Designing a minibinder against the toxin RelE

The surface our binder covers is a stretch of β-sheet, with an adjoining loop and helices, on the addiction module toxin RelE from Sphingobacteriales. No experiment lies behind what follows: structures and binding effects alike are computational predictions.

The target: MHLEFLITEPFDNDMKSLLPVLQKRIKKTINSISGSLLNGKDKFTGRASMPHSFNLKDGLTSSLYLVEVGEGKKMIVAVDDDPIFDKLSLTLFRLVDNEKGDSVYKEIGQRLYKNQGLLK

The starting binder, 94 residues long: SEEERIEELVDEAYEEIEKFVPEGFSESEKERVKELLREALELAKKSGSYFYLMRGRTEKAHIRLVYDQKSNEVKIEVKPVGEKEAYSFVLPLN

Modelled complex:
Amino acid sequence: MHLEFLITEPFDNDMKSLLPVLQKRIKKTINSISGSLLNGKDKFTGRASMPHSFNLKDGLTSSLYLVEVGEGKKMIVAVDDDPIFDKLSLTLFRLVDNEKGDSVYKEIGQRLYKNQGLLK
Amino acid sequence: SEEERIEELVDEAYEEIEKFVPEGFSESEKERVKELLREALELAKKSGSYFYLMRGRTEKAHIRLVYDQKSNEVKIEVKPVGEKEAYSFVLPLN
């Protein structure tokens, strides 16, 4: 199983806007959380939530999570477990203040699923 | 036109994918692969899209498409059914 990070430009910009010491701490936390998905010591479930549900076509369920990463920040991430290609892929969409987490999660999910024609 | 460019990229990508499937695709599989490619390329060019990953399959192969917005490239991975290894190539969208 190979871990793959798909870093979006908005996420990269969010991270770069922080002081370097905060960037290091948050990156360390993200690596710890993501690595735990591979080694069976799950640190993801306790930090992740889905604060908004999306009504998707064809019985599909959302893979979008809002994840606590410390320093008063949350990230919006899609988690894709692909056993065919032996990959666990994490797409990092945004890194935002805790209080903005729910609204930004909803906005990203609506854009993501609307643009792919998946919303009912 | 943009539509003509998308079809050129679809045809180019399809020809590369087909090389990894020694038995070849049936006509319906070819149509399925081209539809997947077309959808991905249209999403990649759409302003405000959060497209980064798309998957599909036929009877003979699994296909995975990863869009890198910074390089404006699609990485295409092909895993023929019954094989252990996947093949990959990059499709620049410029």
């Amino acid at each position: 199983m190979h871990l793959e990070f798909l870093i979006t430009e908005p996420f990269d910009n969010d991270m770069k806007s922080l002081l370097p010491v905060l960037q290091k701490r948050i990156k360390k936390t993200i690596n710890s959380i993501s690595g735990s998905l591979l080694n069976g010591k799950d640190k993801f479930t306790g930090r992740a939530s889905m604060p908004h549900s999306f009504n998707l076509k064809d019985g599909l369920t959302s893979s979008l999570y809002l994840v606590e990463v410390g320093e008063g920040k949350k990230m919006i991430v899609a988690v894709d477990d692909d056993p065919i290609f032996d990959k666990l892929s994490l797409t990092l969409f945004r890194l935002v203040d805790n209080e903005k987490g729910d609204s930004v999660y909803k906005e990203i999910g609506q854009r993501l699923y609307k643009n792919q024609g998946l919303l009912k | 036109s943009e539509e003509e460019r998308i079809e050129e990229l679809v045809d180019e990508a399809y020809e590369e994918i087909e090389k990894f499937v020694p038995e070849g695709f049936s006509e319906s599989e070819k149509e399925r692969v081209k539809e997947l490619l077309r959808e991905a390329l249209e999403l990649a060019k759409k302003s405000g899209s959060y497209f980064y990953l798309m998957r599909g399959r036929t009877e003979k192969a699994h296909i995975r498409l990863v869009y890198d917005q910074k390089s404006n490239e699609v990485k295409i991975e092909v895993k023929p059914v019954g094989e252990k290894e996947a093949y990959s190539f990059v499709l620049p969208l410029n």

The target's sheet mixes hydrophobic L6 and F93 with acidic E4, D80 and D82 and basic K87. Its loop presents I84 and F85, one helix carries E9 and D12, and another runs through I108, R111 and N115. Each trial edits the binder and is compared with the baseline, the best design so far.

1. What is the predicted binding outcome of S49G+L53I+K75R? An improvement. On the binder's third strand, K75 merely sits near the like charge of the target's K87; arginine, with its broader charged tip, also forms a salt bridge with the target's E4. On the first strand, I53 keeps leucine's contact with the target's D80 and adds hydrophobic packing against L6. Loop residue 49 gives up only a faint contact. Either gain could be responsible, and all three edits enter the baseline.

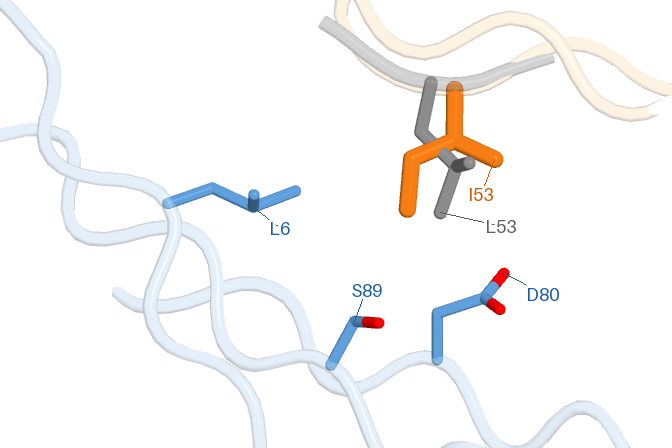
L53I beside the target's L6, D80 and S89, with the old side chain gray, the new one orange and target residues blue. Each close-up shows one of several predicted models, with close polar atoms joined by dashes; the description keeps to bonds found in a majority of the models.

2. Which direction does the predicted affinity move with K70G+K79A? Downward. The binder's loop residue K70 lies against the target's E9 and pairs with D12, and glycine does neither. On the third strand, K79 rests on the target's I84 and F85, while alanine reaches only F85. Both lysines seem useful, one for its charge and the other for its long hydrocarbon stem.

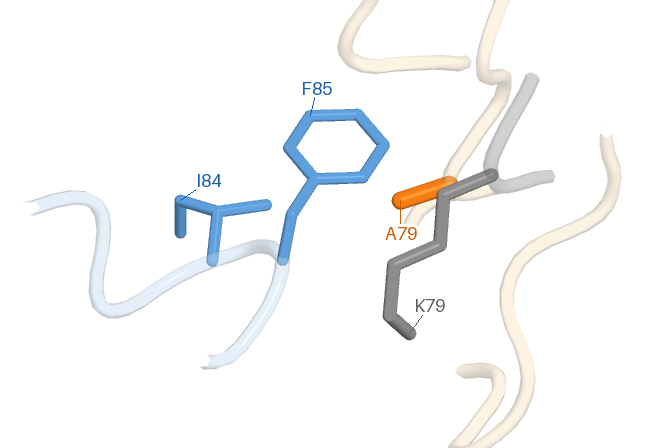
K79A with the target's I84 and F85.

3. Is modelled binding worse or better with L43V+R64W+K79Y? Much worse, and no reliable complex emerges. In the baseline, R64 on the binder's second strand bridges the target's E4 and D82, hydrogen-bonds to S89 and leans on F85. Tryptophan is bulky and uncharged, making it a natural suspect. But the binder's L43, against the target's N115 and Q116, and its K79 change too, so the blame stays shared.

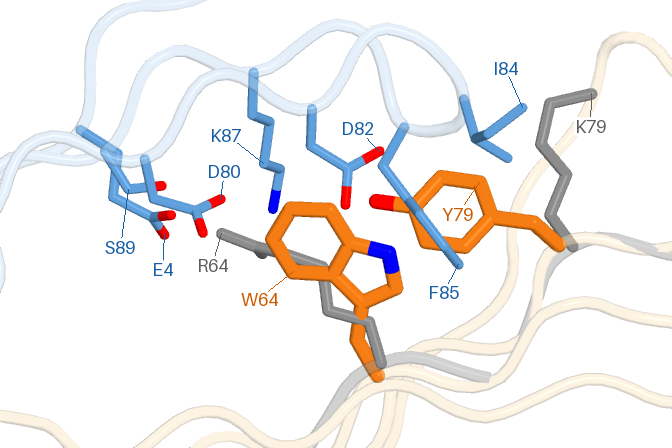
R64W+K79Y laid onto the earlier design's pose, with the target's E4, D82, I84, F85 and S89.

4. Does E31K+F51T strengthen or weaken the predicted complex? It strengthens it. Binder residue 31, on the second helix, makes no lasting contact before or after. In the binder's loop, F51 makes none either, but threonine settles against the target's L6 and T91. A small branched side chain appears to fit where the ring does not, though the charge reversal at 31 may contribute. Both edits are carried forward.

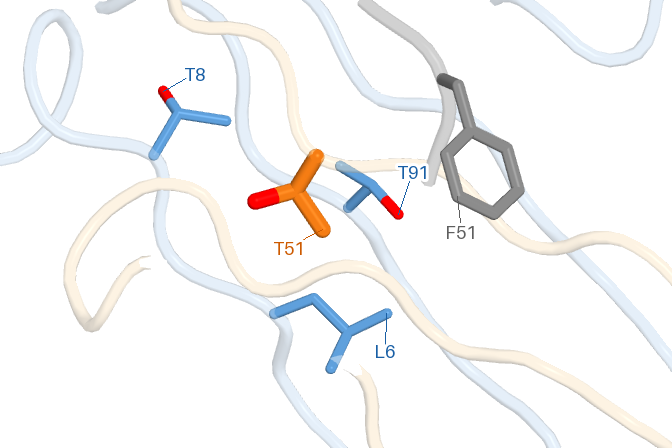
F51T near the target's L6, T8 and T91, with the old binder laid onto the new pose.

5. What binding outcome is computed for K46L+R64F+E77Q? A large reduction, with no trustworthy pose. The binder's K46 only grazes the target's N115, but the other edits remove charges that form salt bridges: R64 with the target's E4 and D82, and third-strand E77 with K87. Again an aromatic at 64 accompanies a collapse, suggesting that this acidic patch needs a positive partner.

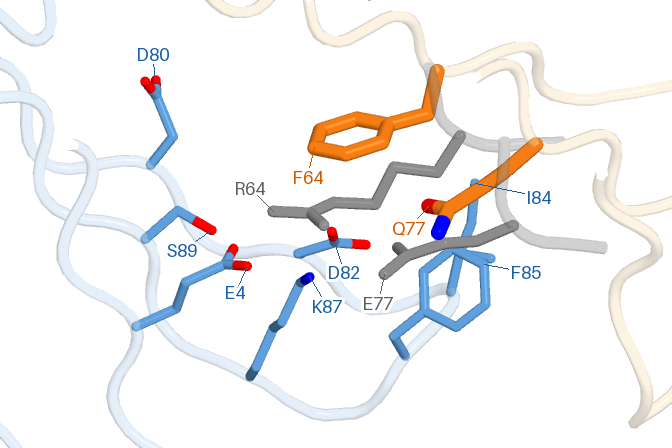
R64F+E77Q with the target's E4, D82, F85 and K87.

6. Which way does the expected affinity go with T51L+V66A+Q69H+K70M? Downward. Leucine at 51 loses the fit against the target's L6 and T91, although A66 on the second strand still touches L6. In the binder's loop, H69 trades glutamine's hydrogen bonds to the target's E9 for bonds to I7 and D12, while M70 touches D12 but cannot form a salt bridge. The binder's L43 also leaves the target's helix. The new contacts apparently do not repay these losses.

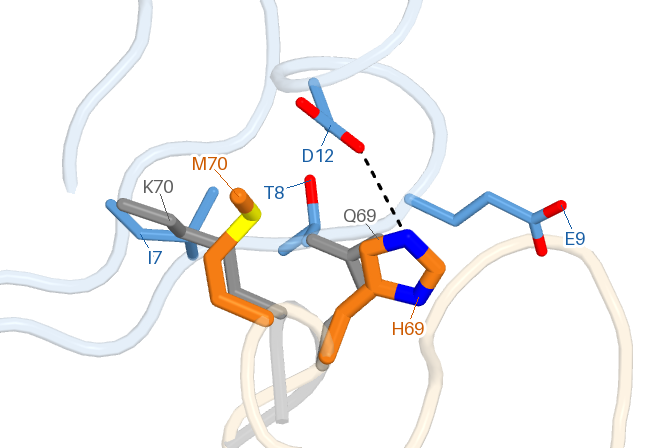
Q69H+K70M near the target's I7, T8, E9 and D12, with the old binder laid onto the new pose.

7. Is predicted binding worse or better with I6E+T51G+Q69R+R75K? Worse. Glycine at 51 has no side chain to offer the target's L6 and T91, and K75 loses the bridge to E4. Arginine at 69 might seem suited to the target's E9, yet it only brushes the residue that glutamine hydrogen-bonds. Binder residue 6 stays outside the interface, and fresh contacts from the binder's G49 and Y50 do not rescue the design.

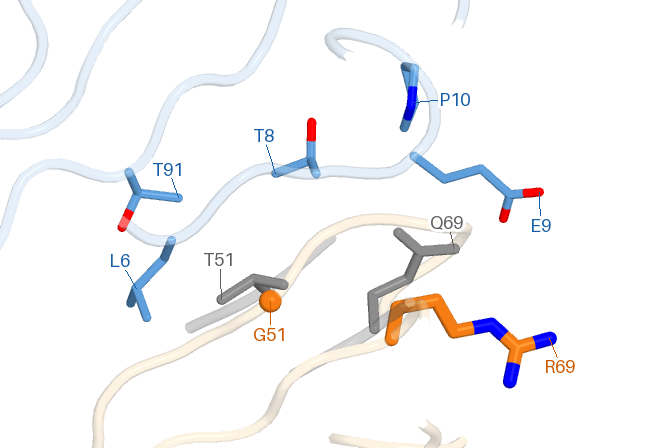
T51G+Q69R with the target's L6, T8, E9 and T91.

8. Does R55I+Q69K+K70G+E77A strengthen or weaken the modelled complex? It weakens it severely, leaving no dependable pose. R55, on the binder's first strand, pairs with the target's D80 and D82, which isoleucine cannot do. Also removed are the side chains that bond to the target's E9, D12 and K87. With so much polar pairing gone at once, we cannot single out a cause.

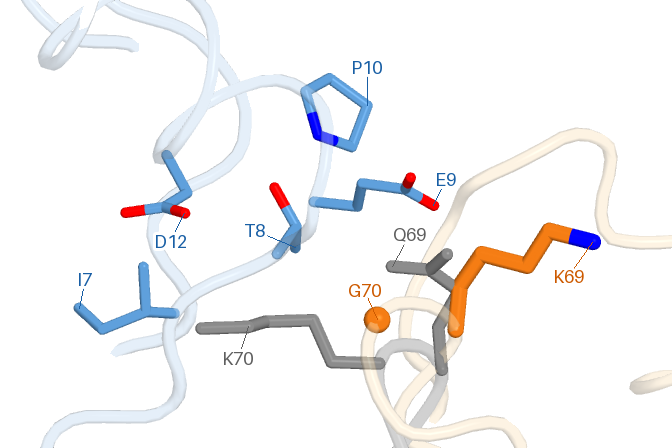
Q69K+K70G with the target's T8, E9 and D12.

9. What is the expected binding outcome of E18D+R55K? No meaningful shift. Residue 18, on the binder's first helix, makes no steady contact, and lysine at 55 keeps the salt bridges to the target's D80 and D82. Positive charge seems to count here more than arginine's particular shape. The baseline stands.

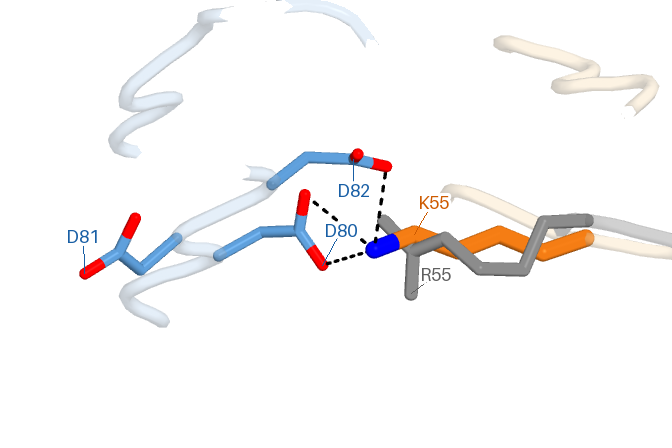
R55K with the target's D80, D81 and D82.

10. Where does the computed affinity move with L43V+M54F+V74L? Essentially nowhere. On the binder's second helix, the shorter V43 keeps the target's Q116 but lets go of N115, while the binder's Y52 picks up L112, N115 and Q116, perhaps compensating. Strand residues 54 and 74 remain off the interface. The edits are not kept, but valine's tolerance here points to the other two edits in trial 3.

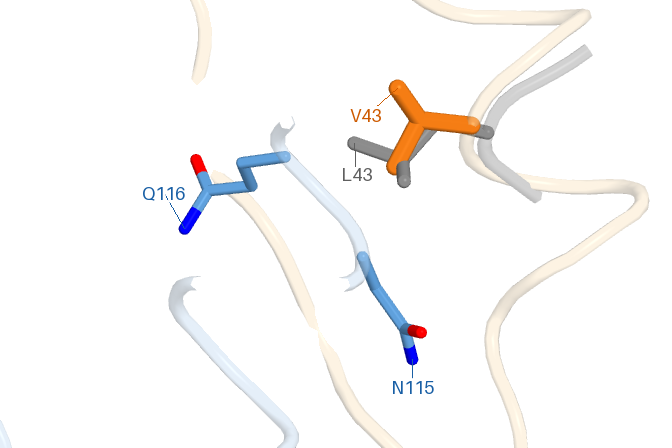
L43V with the target's N115 and Q116.

11. Is binding expected to be worse or better with K46D+Y50R? Far worse. The ring of Y50, in a binder loop, lies against the target's F93, R111 and L112. Arginine manages only a hydrogen bond to the backbone of R111, and brings positive charge toward a positive residue. D46 makes no steady contact, and the binder's L43 loses its hold on the helix. Losing the aromatic packing is the likeliest cause.

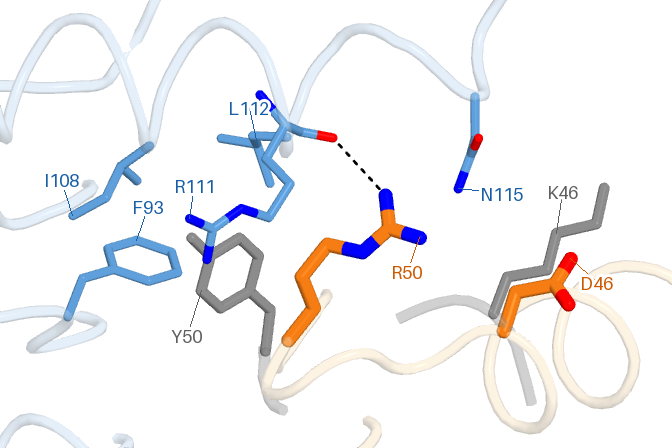
K46D+Y50R with the target's F93, R111, L112 and N115.

12. Does Y52A+R75I+K79V strengthen or weaken the computed complex? It weakens it greatly. Isoleucine at 75 forfeits the bridge to the target's E4. V79 keeps the target's F85 but misses I84, as alanine did, and the binder's A86 slips off F85. Y52 has only a glancing contact with the target's Q116 to lose, though removing its ring could also disturb the binder's first strand.

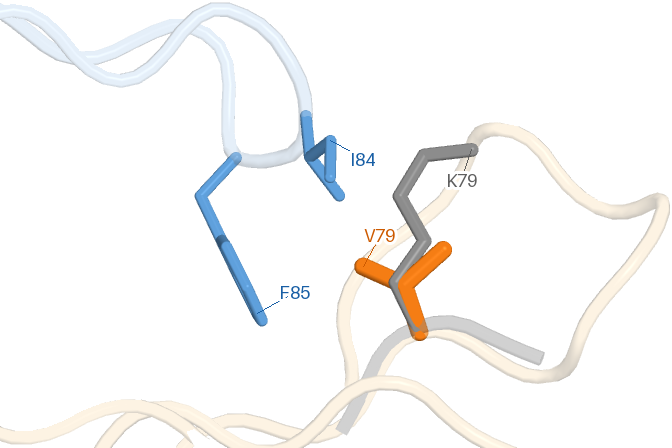
K79V with the target's I84 and F85.

13. What binding outcome is predicted for L43F+G48V+R55K+E77N? A large reduction. F43 and K55 preserve their predecessors' contacts, and loop residue 48 still just skims the target's R111. The clearest loss is at 77, where asparagine touches the target's F85 but has no charge to pair with K87. That is a plausible cause, although strain from replacing a loop glycine or enlarging residue 43 need not show in the contacts.

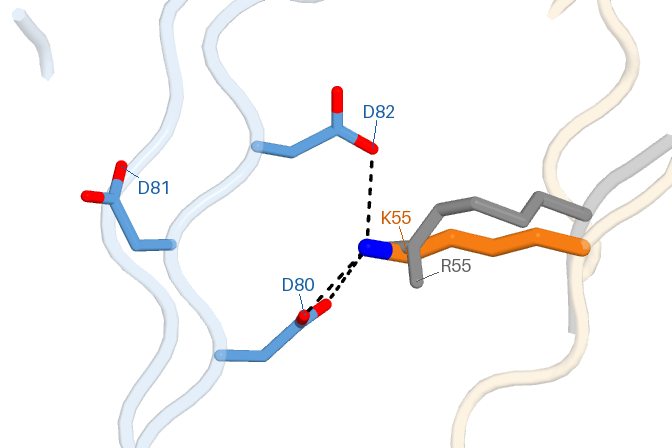
R55K beside the target's D80, D81 and D82.

14. Which direction does the modelled affinity take with P22K+L43E+T51F+Q69F? Downward, and the binder shifts on the target. E43 leaves the target's N115 and Q116, and phenylalanine at 51 again finds no steady partner. F69 spreads across the target's I7, T8, E9 and D12, but its ring cannot replace glutamine's hydrogen bonds. Binder residue 22 stays out of contact. Broader coverage in one place does not guarantee a better fit overall.

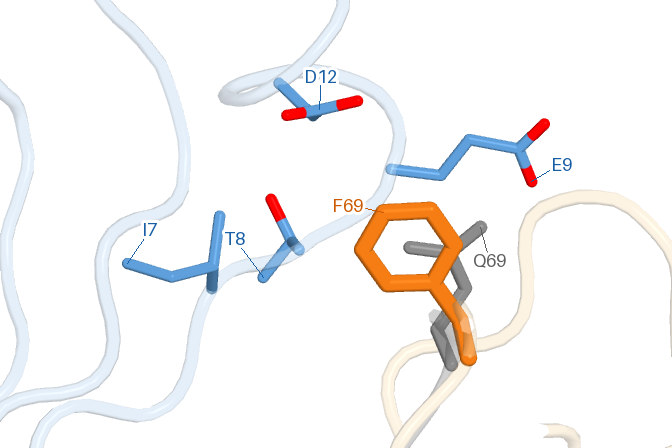
Q69F near the target's I7, T8, E9 and D12, with the old binder laid onto the new pose.

15. Is computed binding worse or better with L43V+R55K+D68L+A86S? Better. V43 holds the target's Q116, K55 keeps D80 and D82, and loop residue S86 touches F85 as alanine did. On the second strand, L68 only grazes the target's L6, while the binder's R64 lets go of E4 and now pairs with D80 and D82. The contacts do not readily explain the gain. The first two edits appeared in neutral trials, which hints at D68L or A86S without isolating either. All four join the baseline.

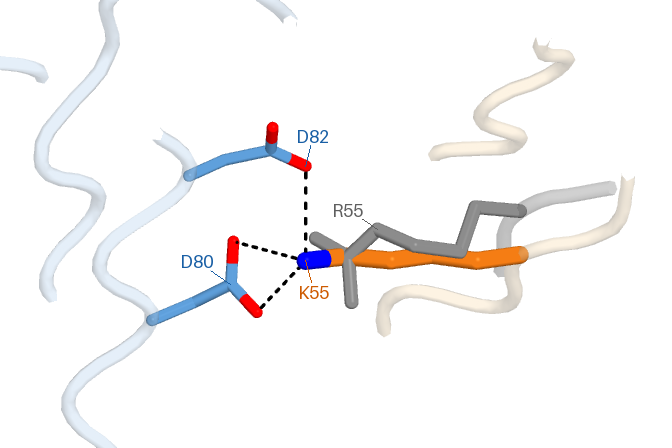
R55K with the target's D80 and D82.

16. Does E39N+Y50H+I53A+K79E strengthen or weaken the predicted complex? It weakens it sharply, and no convincing pose remains. The binder's E39 has little contact to lose. Histidine, however, offers a smaller, more polar ring to the target's F93, I108 and R111, alanine shortens the side chain against L6 and D80, and glutamate puts a negative charge beside I84 and F85. Eroded hydrophobic packing is a reasonable reading.

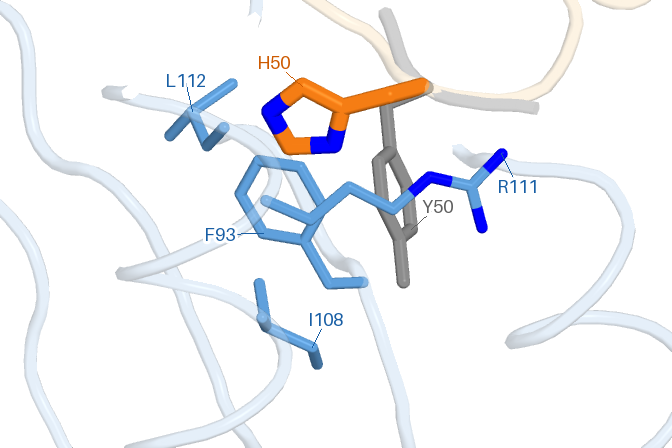
Y50H laid onto the earlier design's pose, with the target's F93, I108, R111 and L112.

17. What is the modelled binding outcome of Y50V+K55M+L68E+R75H? A steep reduction. V50 touches the target's R111 and L112 but no longer F93 or I108. M55 rests against the target's D82 without pairing with either aspartate, and H75 loses E4. E68 remains marginal, while the binder's R64 swaps the target's D80 for E4. Methionine roughly matches lysine's length, so the missing charge probably contributes.

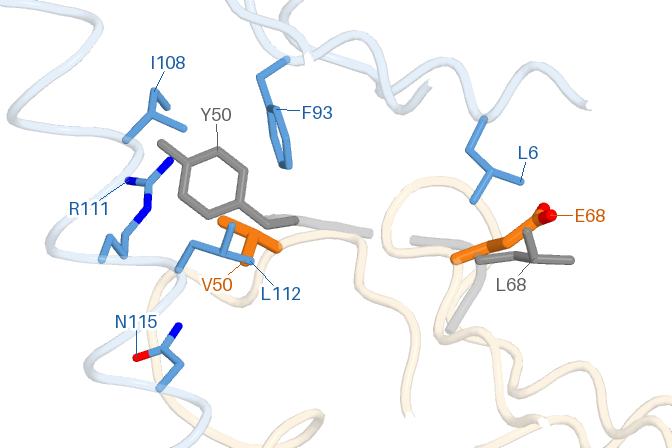
Y50V+L68E with the target's L6, F93, I108, R111 and L112.

18. Which way does the predicted affinity move with K55I+R75K? Far downward. I55 makes scant contact with the target's D82 and forms no salt bridge. K75 again fails to pair with the target's E4, yet stays near the like charge of K87. The binder's R64 turns to E4 at the expense of D80. Together, these changes suggest that one arginine cannot serve the whole acidic patch.

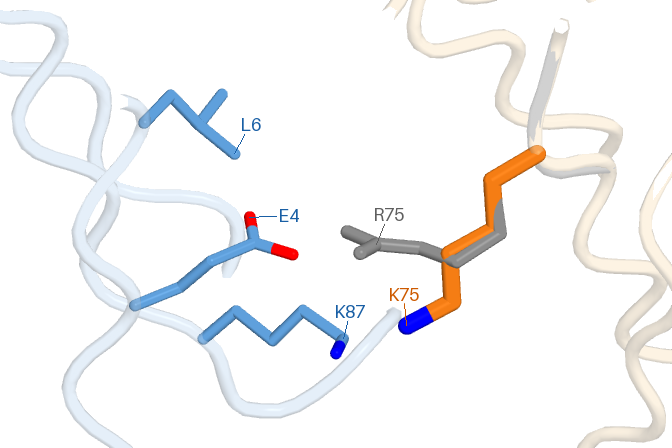
R75K with the target's E4, L6 and K87.

The best design overall comes from trial 15 and carries E31K+L43V+S49G+F51T+L53I+R55K+D68L+K75R+A86S. It is predicted to bind far better than the start, with a confidently modelled interface.

Its sequence: SEEERIEELVDEAYEEIEKFVPEGFSESEKKRVKELLREALEVAKKSGGYTYIMKGRTEKAHIRLVYLQKSNEVRIEVKPVGEKESYSFVLPLN

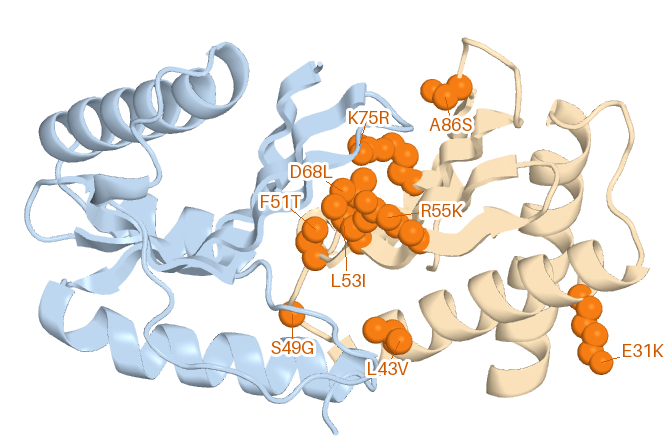
The whole final complex, with the target pale blue, the binder pale orange and side chains that differ from the start as orange spheres.

So what does this target want? Because the edits come in groups, each preference is an inference. The predictions favor positive charge facing the target's E4, D80 and D82: lysine or arginine at binder position 55, and arginine at 64 and 75. They also favor glutamate at 77 opposite the target's K87, and glutamine at 69 and lysine at 70 for the target's E9 and D12.

For packing, they favor tyrosine at binder position 50 against the target's F93, I108 and R111, and compact branched side chains, T51, I53 and V66, around its L6. The long stem of the binder's K79 covers the target's I84 and F85 alongside the binder's H62, and either leucine or valine serves at 43. They disfavor neutralizing the salt-bridging residues, putting an aromatic at 64, replacing the tyrosine at 50, shortening 79, or exchanging the threonine at 51 for glycine or a bulky hydrophobic side chain.